# Mutations at the interface between an antibody Fv and a DUF433 protein

The target was a bacterial protein containing a DUF433 domain. Its site combined a helical surface with adjoining loops, presenting hydrophobic side chains among acidic residues and arginines.

Target sequence: MEEMKTNRDDYGPAVATQYAYIAQADGVRGGHAIIAGTRIGVHDVIGLLQNGETVDSVVTQSFPNLTRAQVYECLAYYEDHRGEIDVLVARQMSRETV

Starting Fv: VH: QVQLQESGPGLVKPSETLSLTCTVSGGSISNSYYIWGWIRQPPGKGLEWIGSIYPGGKTSYNPSLKSRVTISVDTSKNQFSLKMNSMTAADTAVYYCARIDLRGLYTLPPSSGGYIDYWGQGTLVTVSS VL: QSALTQPPSVSGAPGQRVAISCTGSSANIADGLGVHWYQQLPRTAPKLLIYGDSNRASGVPDRFSGSQSGTSASLVITGLQPEDEADYFCQSYRLFSKRLVFGTGTKVTVL

Co-folded model of the target and the binder:
Amino acid sequence: MEEMKTNRDDYGPAVATQYAYIAQADGVRGGHAIIAGTRIGVHDVIGLLQNGETVDSVVTQSFPNLTRAQVYECLAYYEDHRGEIDVLVARQMSRETV
Amino acid sequence: QVQLQESGPGLVKPSETLSLTCTVSGGSISNSYYIWGWIRQPPGKGLEWIGSIYPGGKTSYNPSLKSRVTISVDTSKNQFSLKMNSMTAADTAVYYCARIDLRGLYTLPPSSGGYIDYWGQGTLVTVSS
Amino acid sequence: QSALTQPPSVSGAPGQRVAISCTGSSANIADGLGVHWYQQLPRTAPKLLIYGDSNRASGVPDRFSGSQSGTSASLVITGLQPEDEADYFCQSYRLFSKRLVFGTGTKVTVL
Repeated sequence: MEEMKTNRDDYGPAVATQYAYIAQADGVRGGHAIIAGTRIGVHDVIGLLQNGETVDSVVTQSFPNLTRAQVYECLAYYEDHRGEIDVLVARQMSRETV
Repeated sequence: QVQLQESGPGLVKPSETLSLTCTVSGGSISNSYYIWGWIRQPPGKGLEWIGSIYPGGKTSYNPSLKSRVTISVDTSKNQFSLKMNSMTAADTAVYYCARIDLRGLYTLPPSSGGYIDYWGQGTLVTVSS
Repeated sequence: QSALTQPPSVSGAPGQRVAISCTGSSANIADGLGVHWYQQLPRTAPKLLIYGDSNRASGVPDRFSGSQSGTSASLVITGLQPEDEADYFCQSYRLFSKRLVFGTGTKVTVL
């Protein structure tokens, strides 16, 4: 498989959190918590789970290149940051229905 | 080099079911970085996404078509298929299969994803009595 | 499903610059994996031109460029050539709902 060439513009370096797989980076998903090294937000994972998916369906179907450990860490982050993530999920649900 | 080729009837009678198959060569349909889509274009009009399927079988459909559309995958034949029920004259269009690259989900910018990097040649489907 | 809005047509003489806008709800453009662009020459399948706002696909000349700012994206063709006469479509991908959203399309005419 051949990777397309990428351009490095308009994004800051990732900033680690106390979670092994969770980071933030300026210009990526509005600076919100993401799975480190990806564009997948914690709120994307939590939103899918709240919308009826399971950890298994996330890692086998929706985001098949994530590990279960990454998804479980999104859940752990969510337990510590419910207000933050609930707002993001609600905002995303509103955008997706339009 | 990846190639996609649509196959199926070019003429469908009203109320019947359209059945199209896309054969993928030069790459594996099971590659988890890609999803596989159907797009249509009525003559002289724009592009409309019909739906997509992930290698594991999960589907996503255009809400306006969801009630009549089924997309399936056969990994052993390196193929995916479209069935669309209750065809009408308004469904006359060129139908394209497509590969959608999602690698950018799993990398930081400037990489990207969610675009079609390979299109089929397209097949005209006419709905006529 | 909602579309991204493009002007129906733009035109220019050979050598000139044309720009095509692509606008959606602020949520559709400002978040996600970027805006992508396709060129559809007459009677052919579309082909990828620009991905991730500004990245040219393999073999695409430098006279094609893309950009995104907040609530809209833009495709610019400089040094317009007769072979650039085609339909151009923008597209975005909605990550959560897993939907592709196409623009309404723009016909570029070379005068």

All structures and effects on binding were computed, and none was tested experimentally. Numbering is sequential along each chain, and antibody residues are marked heavy or light. Each mutant was compared with the parent sequence, the best design up to that point.

## CDR-H1 and the light-chain loops

Heavy N31→M/light L33→W was predicted to impair binding severely. Heavy N31 had made no stable contact, whereas light L33 had rested against target R39. The mutant could not be placed reliably on the target, leaving the responsible mutation unidentified.

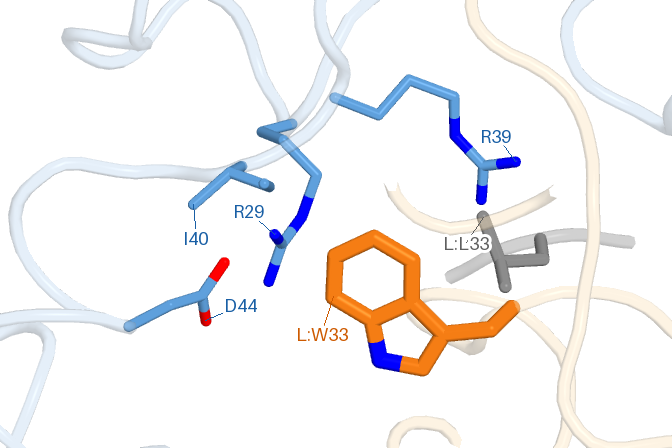
Light L33→W near target R29, R39, I40 and D44, with the old side chain gray, the new one orange and target residues blue. The close-ups each come from a single predicted structure, whose polar contacts are dashed; only those that persist from model to model count as bonds in the text.

Light K98→Y left predicted affinity essentially unchanged. The lysine had formed a salt bridge with target E53 and a hydrogen bond to S62. Tyrosine kept the hydrogen bond and added packing against target L48, which may have offset the lost charge pair. The parent sequence was retained.

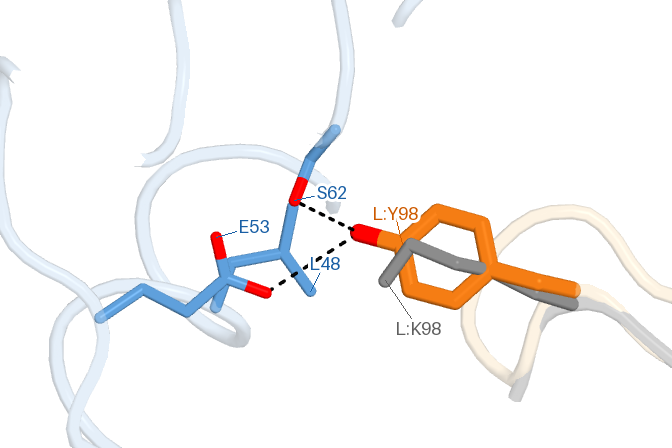
Light K98→Y with target L48, E53 and S62.

Heavy N31→W/light D31→Q ranked far lower. Light D31 had paired with target R29 and R95, salt bridges that neutral glutamine cannot form. However, no dependable pose emerged, and the bulky replacement of heavy N31 could also have been responsible.

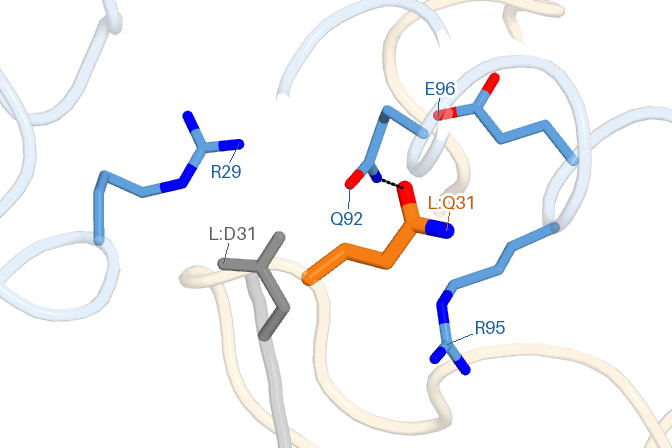
Light D31→Q with target R29, Q92, R95 and E96.

## The heavy-chain loops and light-chain partners

Heavy Y106→W/light L33→R scored far below the parent sequence. Heavy Y106 had lain against target I40, F63, N65 and L66, donating a hydrogen bond to the N65 backbone. A larger ring there, or a positive charge beside target R39, may have been unfavorable, but the pose was too uncertain to tell.

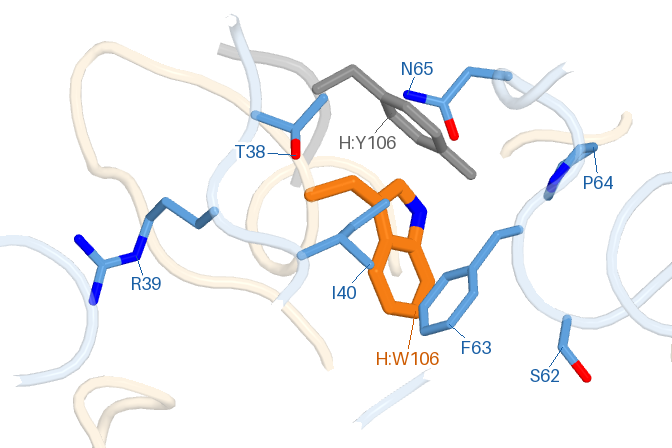
Heavy Y106→W with target R39, I40, F63 and N65.

With the framework mutation light Y51→K, predicted affinity decreased. Neither side chain contacted the target consistently, yet heavy P109 lost its packing against target V28 and R39. This suggested an indirect effect on CDR-H3.

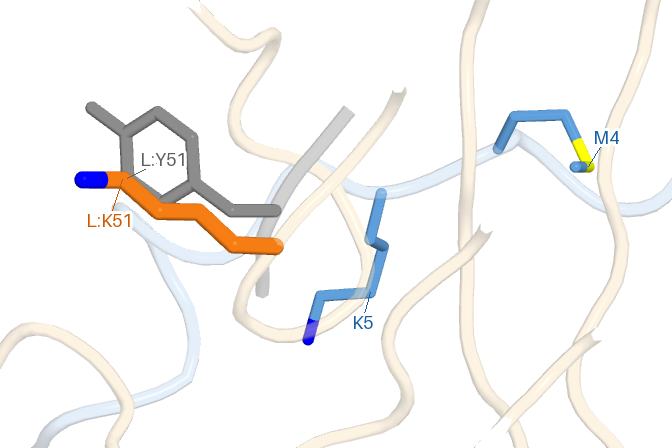
Light Y51→K with target M4 and K5.

Heavy S111→G/light F96→Y was predicted to improve binding and became the parent sequence. Light Y96 kept the ring's packing against target G47, Q92, M93 and E96, gained contact with D44 and hydrogen-bonded to the H43 backbone. Heavy G111 formed a backbone hydrogen bond to target R39, which serine had only grazed, while heavy T107 and L108 gained main-chain bonds to target R39 and G37. Both the added hydroxyl and a more flexible CDR-H3 could have contributed.

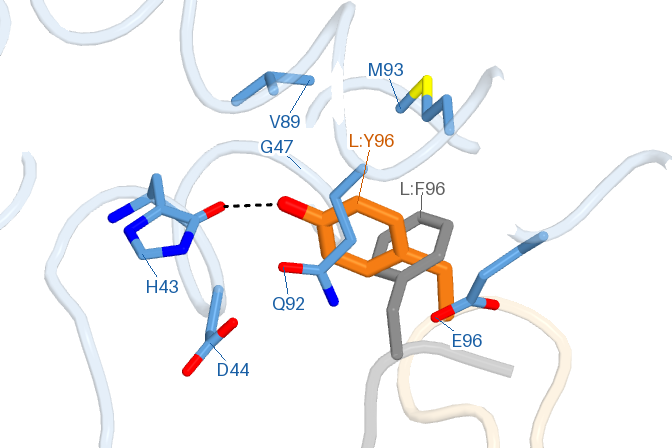
Light F96→Y with target H43, D44, G47, Q92, M93 and E96.

Heavy L105→K/heavy P110→G ranked level with the parent sequence and was not adopted. Lysine lost the leucine's packing on target I40 and its main-chain bond to R39, while heavy residue 110 remained peripheral. The pose shifted, and new contacts with target L48 and P64 may have compensated.

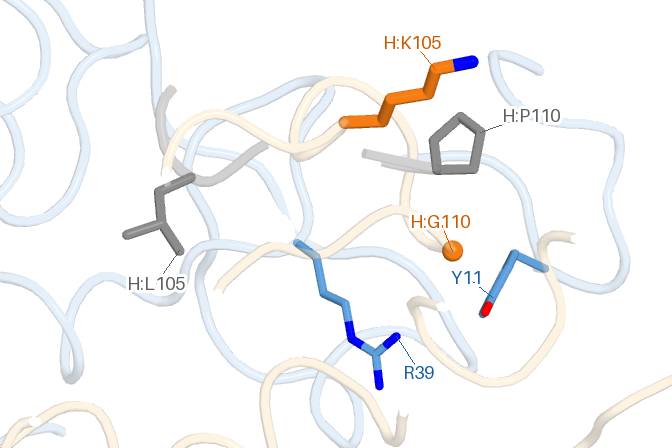
Heavy L105→K/heavy P110→G with target Y11 and R39, the old binder superimposed on the new pose.

Predicted affinity decreased sharply for heavy G56→F/heavy D117→S. Heavy F56 gained a backbone hydrogen bond to target Q61, and heavy residue 117 made no lasting contact in either form. CDR-H3, however, lost hydrogen bonds to target N65 and R39 and packing on Y11. Either mutation might have disturbed the loop conformations.

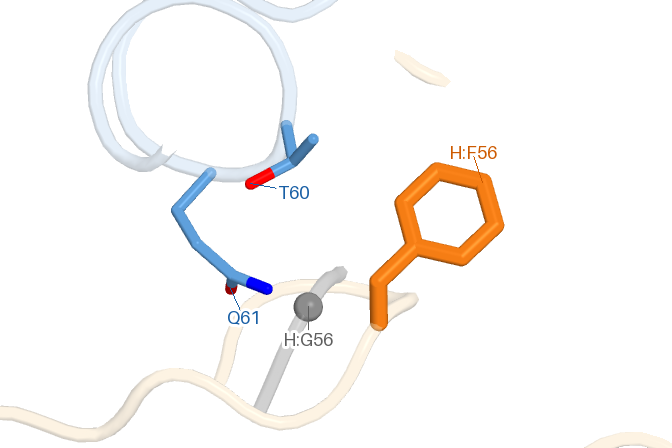
Heavy G56→F with target T60 and Q61.

Heavy P109→D/light R94→G scored above the parent sequence and replaced it. Proline's packing on target Y11, V28 and R39 gave way to an aspartate near the like-charged target D9, and glycine gave up most of the arginine's contact with target E96. Heavy L108 and G111 also lost backbone hydrogen bonds. These contacts did not explain the gain.

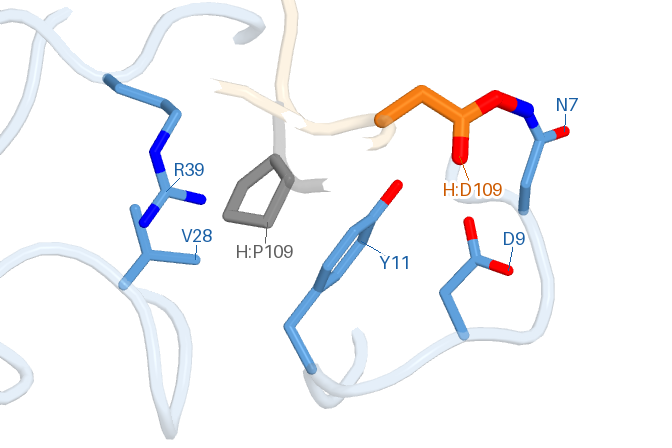
Heavy P109→D with target D9, Y11, V28 and R39.

## CDR-L1

Light I29→E/light D31→W had no appreciable effect on predicted affinity and was set aside. Light residue 29 stayed out of contact, while tryptophan exchanged the aspartate's salt bridge with target R95 for packing against it. Aromatic rings can associate favorably with arginine, which may have made the exchange tolerable.

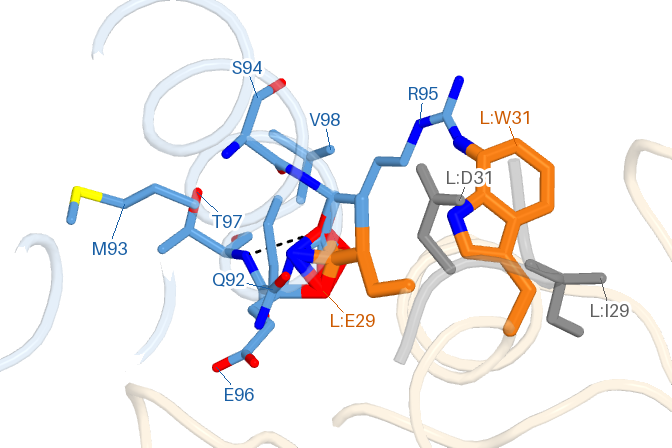
Light I29→E/light D31→W with target Q92, R95 and E96.

Light N28→E/light G32→N ranked lower. A marginal contact between light N28 and target R95 disappeared, and light N32 brushed target E96 where glycine had brushed R29. Such weak contacts offered little explanation.

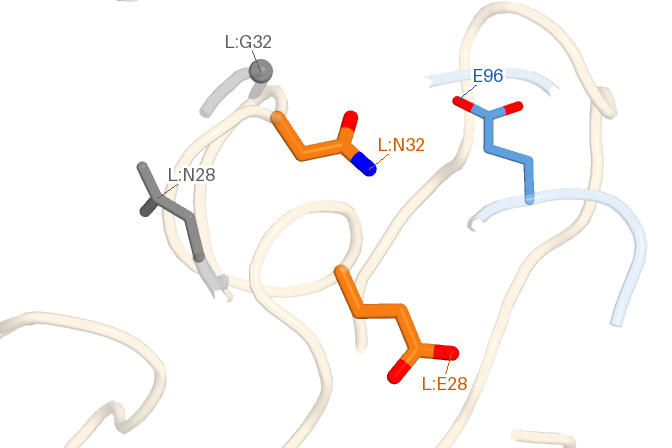
Light N28→E/light G32→N with target E96, the old binder overlaid on the new pose.

Light G32→S alone was also predicted to impair binding. Serine only skimmed target R29 and R95, but light Y96 lost its bond to the target H43 backbone and its packing on D44 and Q92, engaging N51 instead. Both replacements of light G32 were consistent with a loop that needed glycine's small size or backbone freedom.

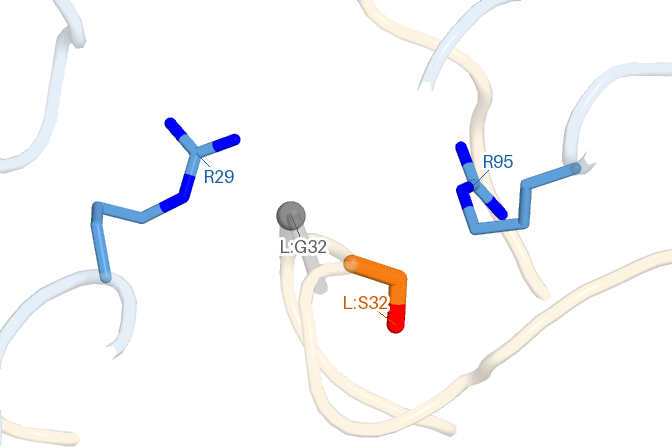
Light G32→S with target R29 and R95.

## CDR-L3 and the surrounding loops

For heavy T107→S/light Y96→F, predicted affinity decreased. Heavy S107 gained a backbone hydrogen bond to target R39, but phenylalanine lost the bond to the target H43 backbone and the packing on D44. This supported a role for the tyrosine hydroxyl, although the paired mutation prevented a firm assignment.

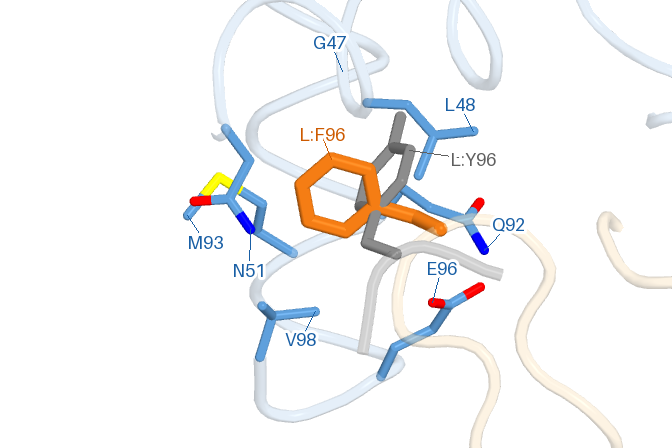
Light Y96→F with target G47, L48, N51, Q92, M93 and E96.

Light L95→V increased predicted affinity and was carried forward. Valine preserved the leucine's packing against target D44 and F63 and its backbone hydrogen bond to E96, while light L33 gained contact with target R29. The shorter, branched side chain may have let the light-chain loops settle more closely.

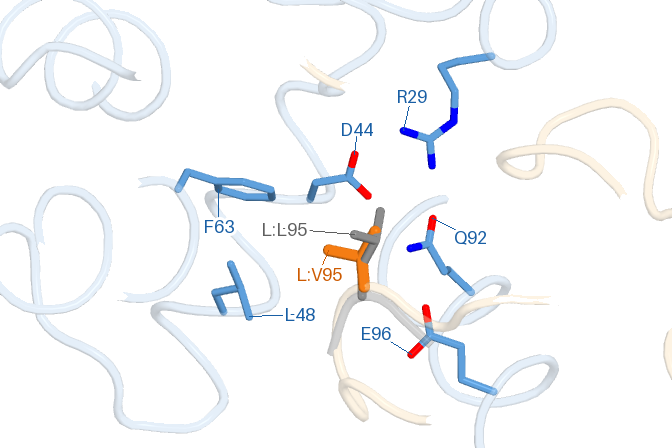
Light L95→V with target R29, D44, F63 and E96.

Heavy Y54→R/light D31→E scored below the parent sequence. Heavy residue 54 remained at the fringe of target Q61. Light D31 had bridged target R91 and R95, whereas glutamate paired only with R91, and light V95 lost its bond to target E96. Preserving the charge thus did not preserve the contacts, though the heavy-chain mutation may have contributed.

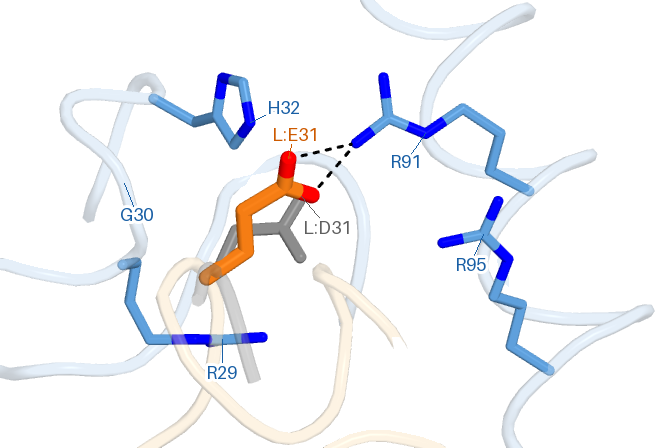
Light D31→E with target R29, G30, R91 and R95.

Heavy Y54→M/heavy Y106→G ranked about equally with the parent sequence, which was kept. Methionine packed against target Q61, while glycine traded the tyrosine's packing on target I40, F63, N65 and L66 for a main-chain bond to R39. The pose shifted, with heavy Y33 and L102 reaching target P64, possibly compensating for the missing ring.

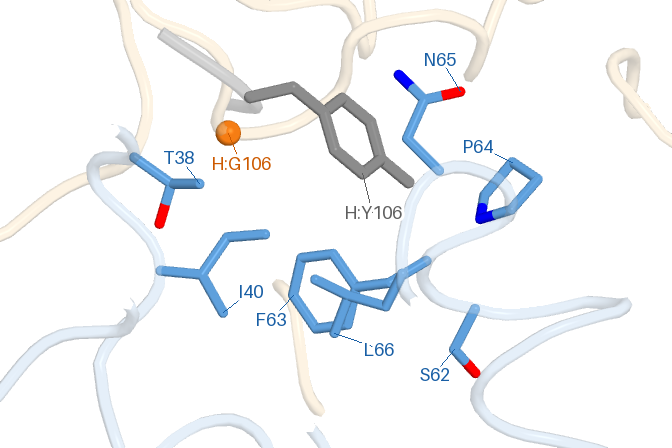
Heavy Y106→G with target I40, F63, N65 and L66.

Light S97→D was predicted to impair binding. Serine had hydrogen-bonded to target E96 through both its backbone and side chain. Aspartate kept neither bond, plausibly because the carboxylates repelled each other. The pose moved, and light Y96 lost its bond to the target H43 backbone.

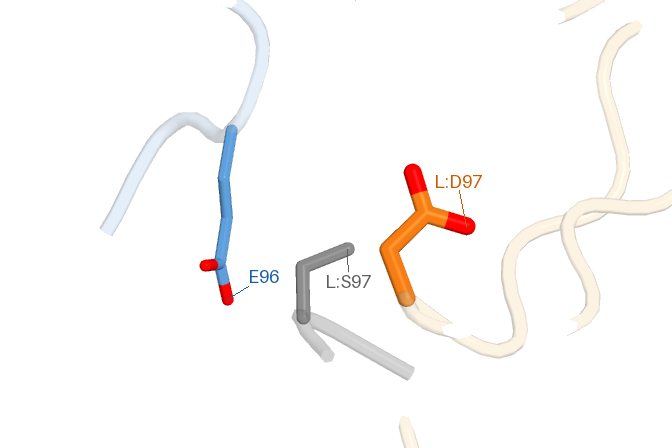
Light S97→D with target E96.

## The interface as a whole

The best design carried heavy P109→D/heavy S111→G/light R94→G/light L95→V/light F96→Y. It ranked far above the starting Fv and had a confidently modeled interface, in which heavy D109 formed a salt bridge with target R8.

Final Fv: VH: QVQLQESGPGLVKPSETLSLTCTVSGGSISNSYYIWGWIRQPPGKGLEWIGSIYPGGKTSYNPSLKSRVTISVDTSKNQFSLKMNSMTAADTAVYYCARIDLRGLYTLDPGSGGYIDYWGQGTLVTVSS VL: QSALTQPPSVSGAPGQRVAISCTGSSANIADGLGVHWYQQLPRTAPKLLIYGDSNRASGVPDRFSGSQSGTSASLVITGLQPEDEADYFCQSYGVYSKRLVFGTGTKVTVL

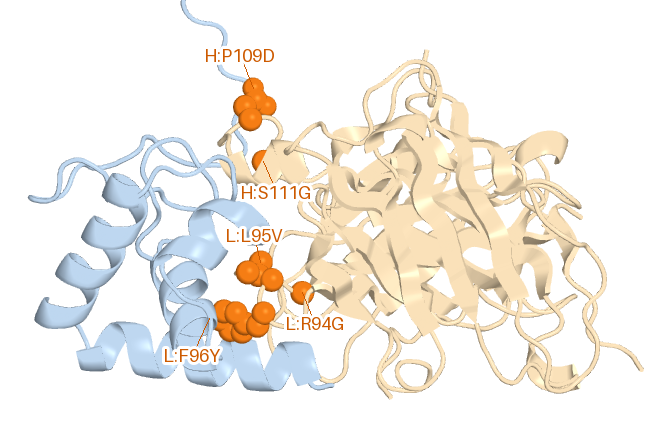
The final complex, with the target pale blue, the binder pale orange and side chains differing from the start shown as orange spheres.

The predictions favored a close fit of CDR-L3 against the target helices: a compact hydrophobic side chain at light 95 for target D44 and F63, a tyrosine at light 96 reaching the target H43 backbone, and a neutral hydrogen-bond donor at light 97 for target E96. In CDR-L1, they favored glycine at light 32. Aspartate at light 31 suited target R91 and R95, although tryptophan was tolerated in a double mutant.

CDR-H3 held target G37 and R39 through backbone hydrogen bonds from heavy L105, L108 and G111. Heavy L105 and Y106 covered target I40 and F63, but each could be replaced in a double mutant with a shifted pose.

The models argued against an acid at light 97, a side chain at light 32 and lysine at light 51. The largest predicted losses came from pairs that placed bulky residues at heavy 31, 56 or 106 or light 33. Those combinations were the ones to avoid, although no individual mutation in them was isolated as the cause.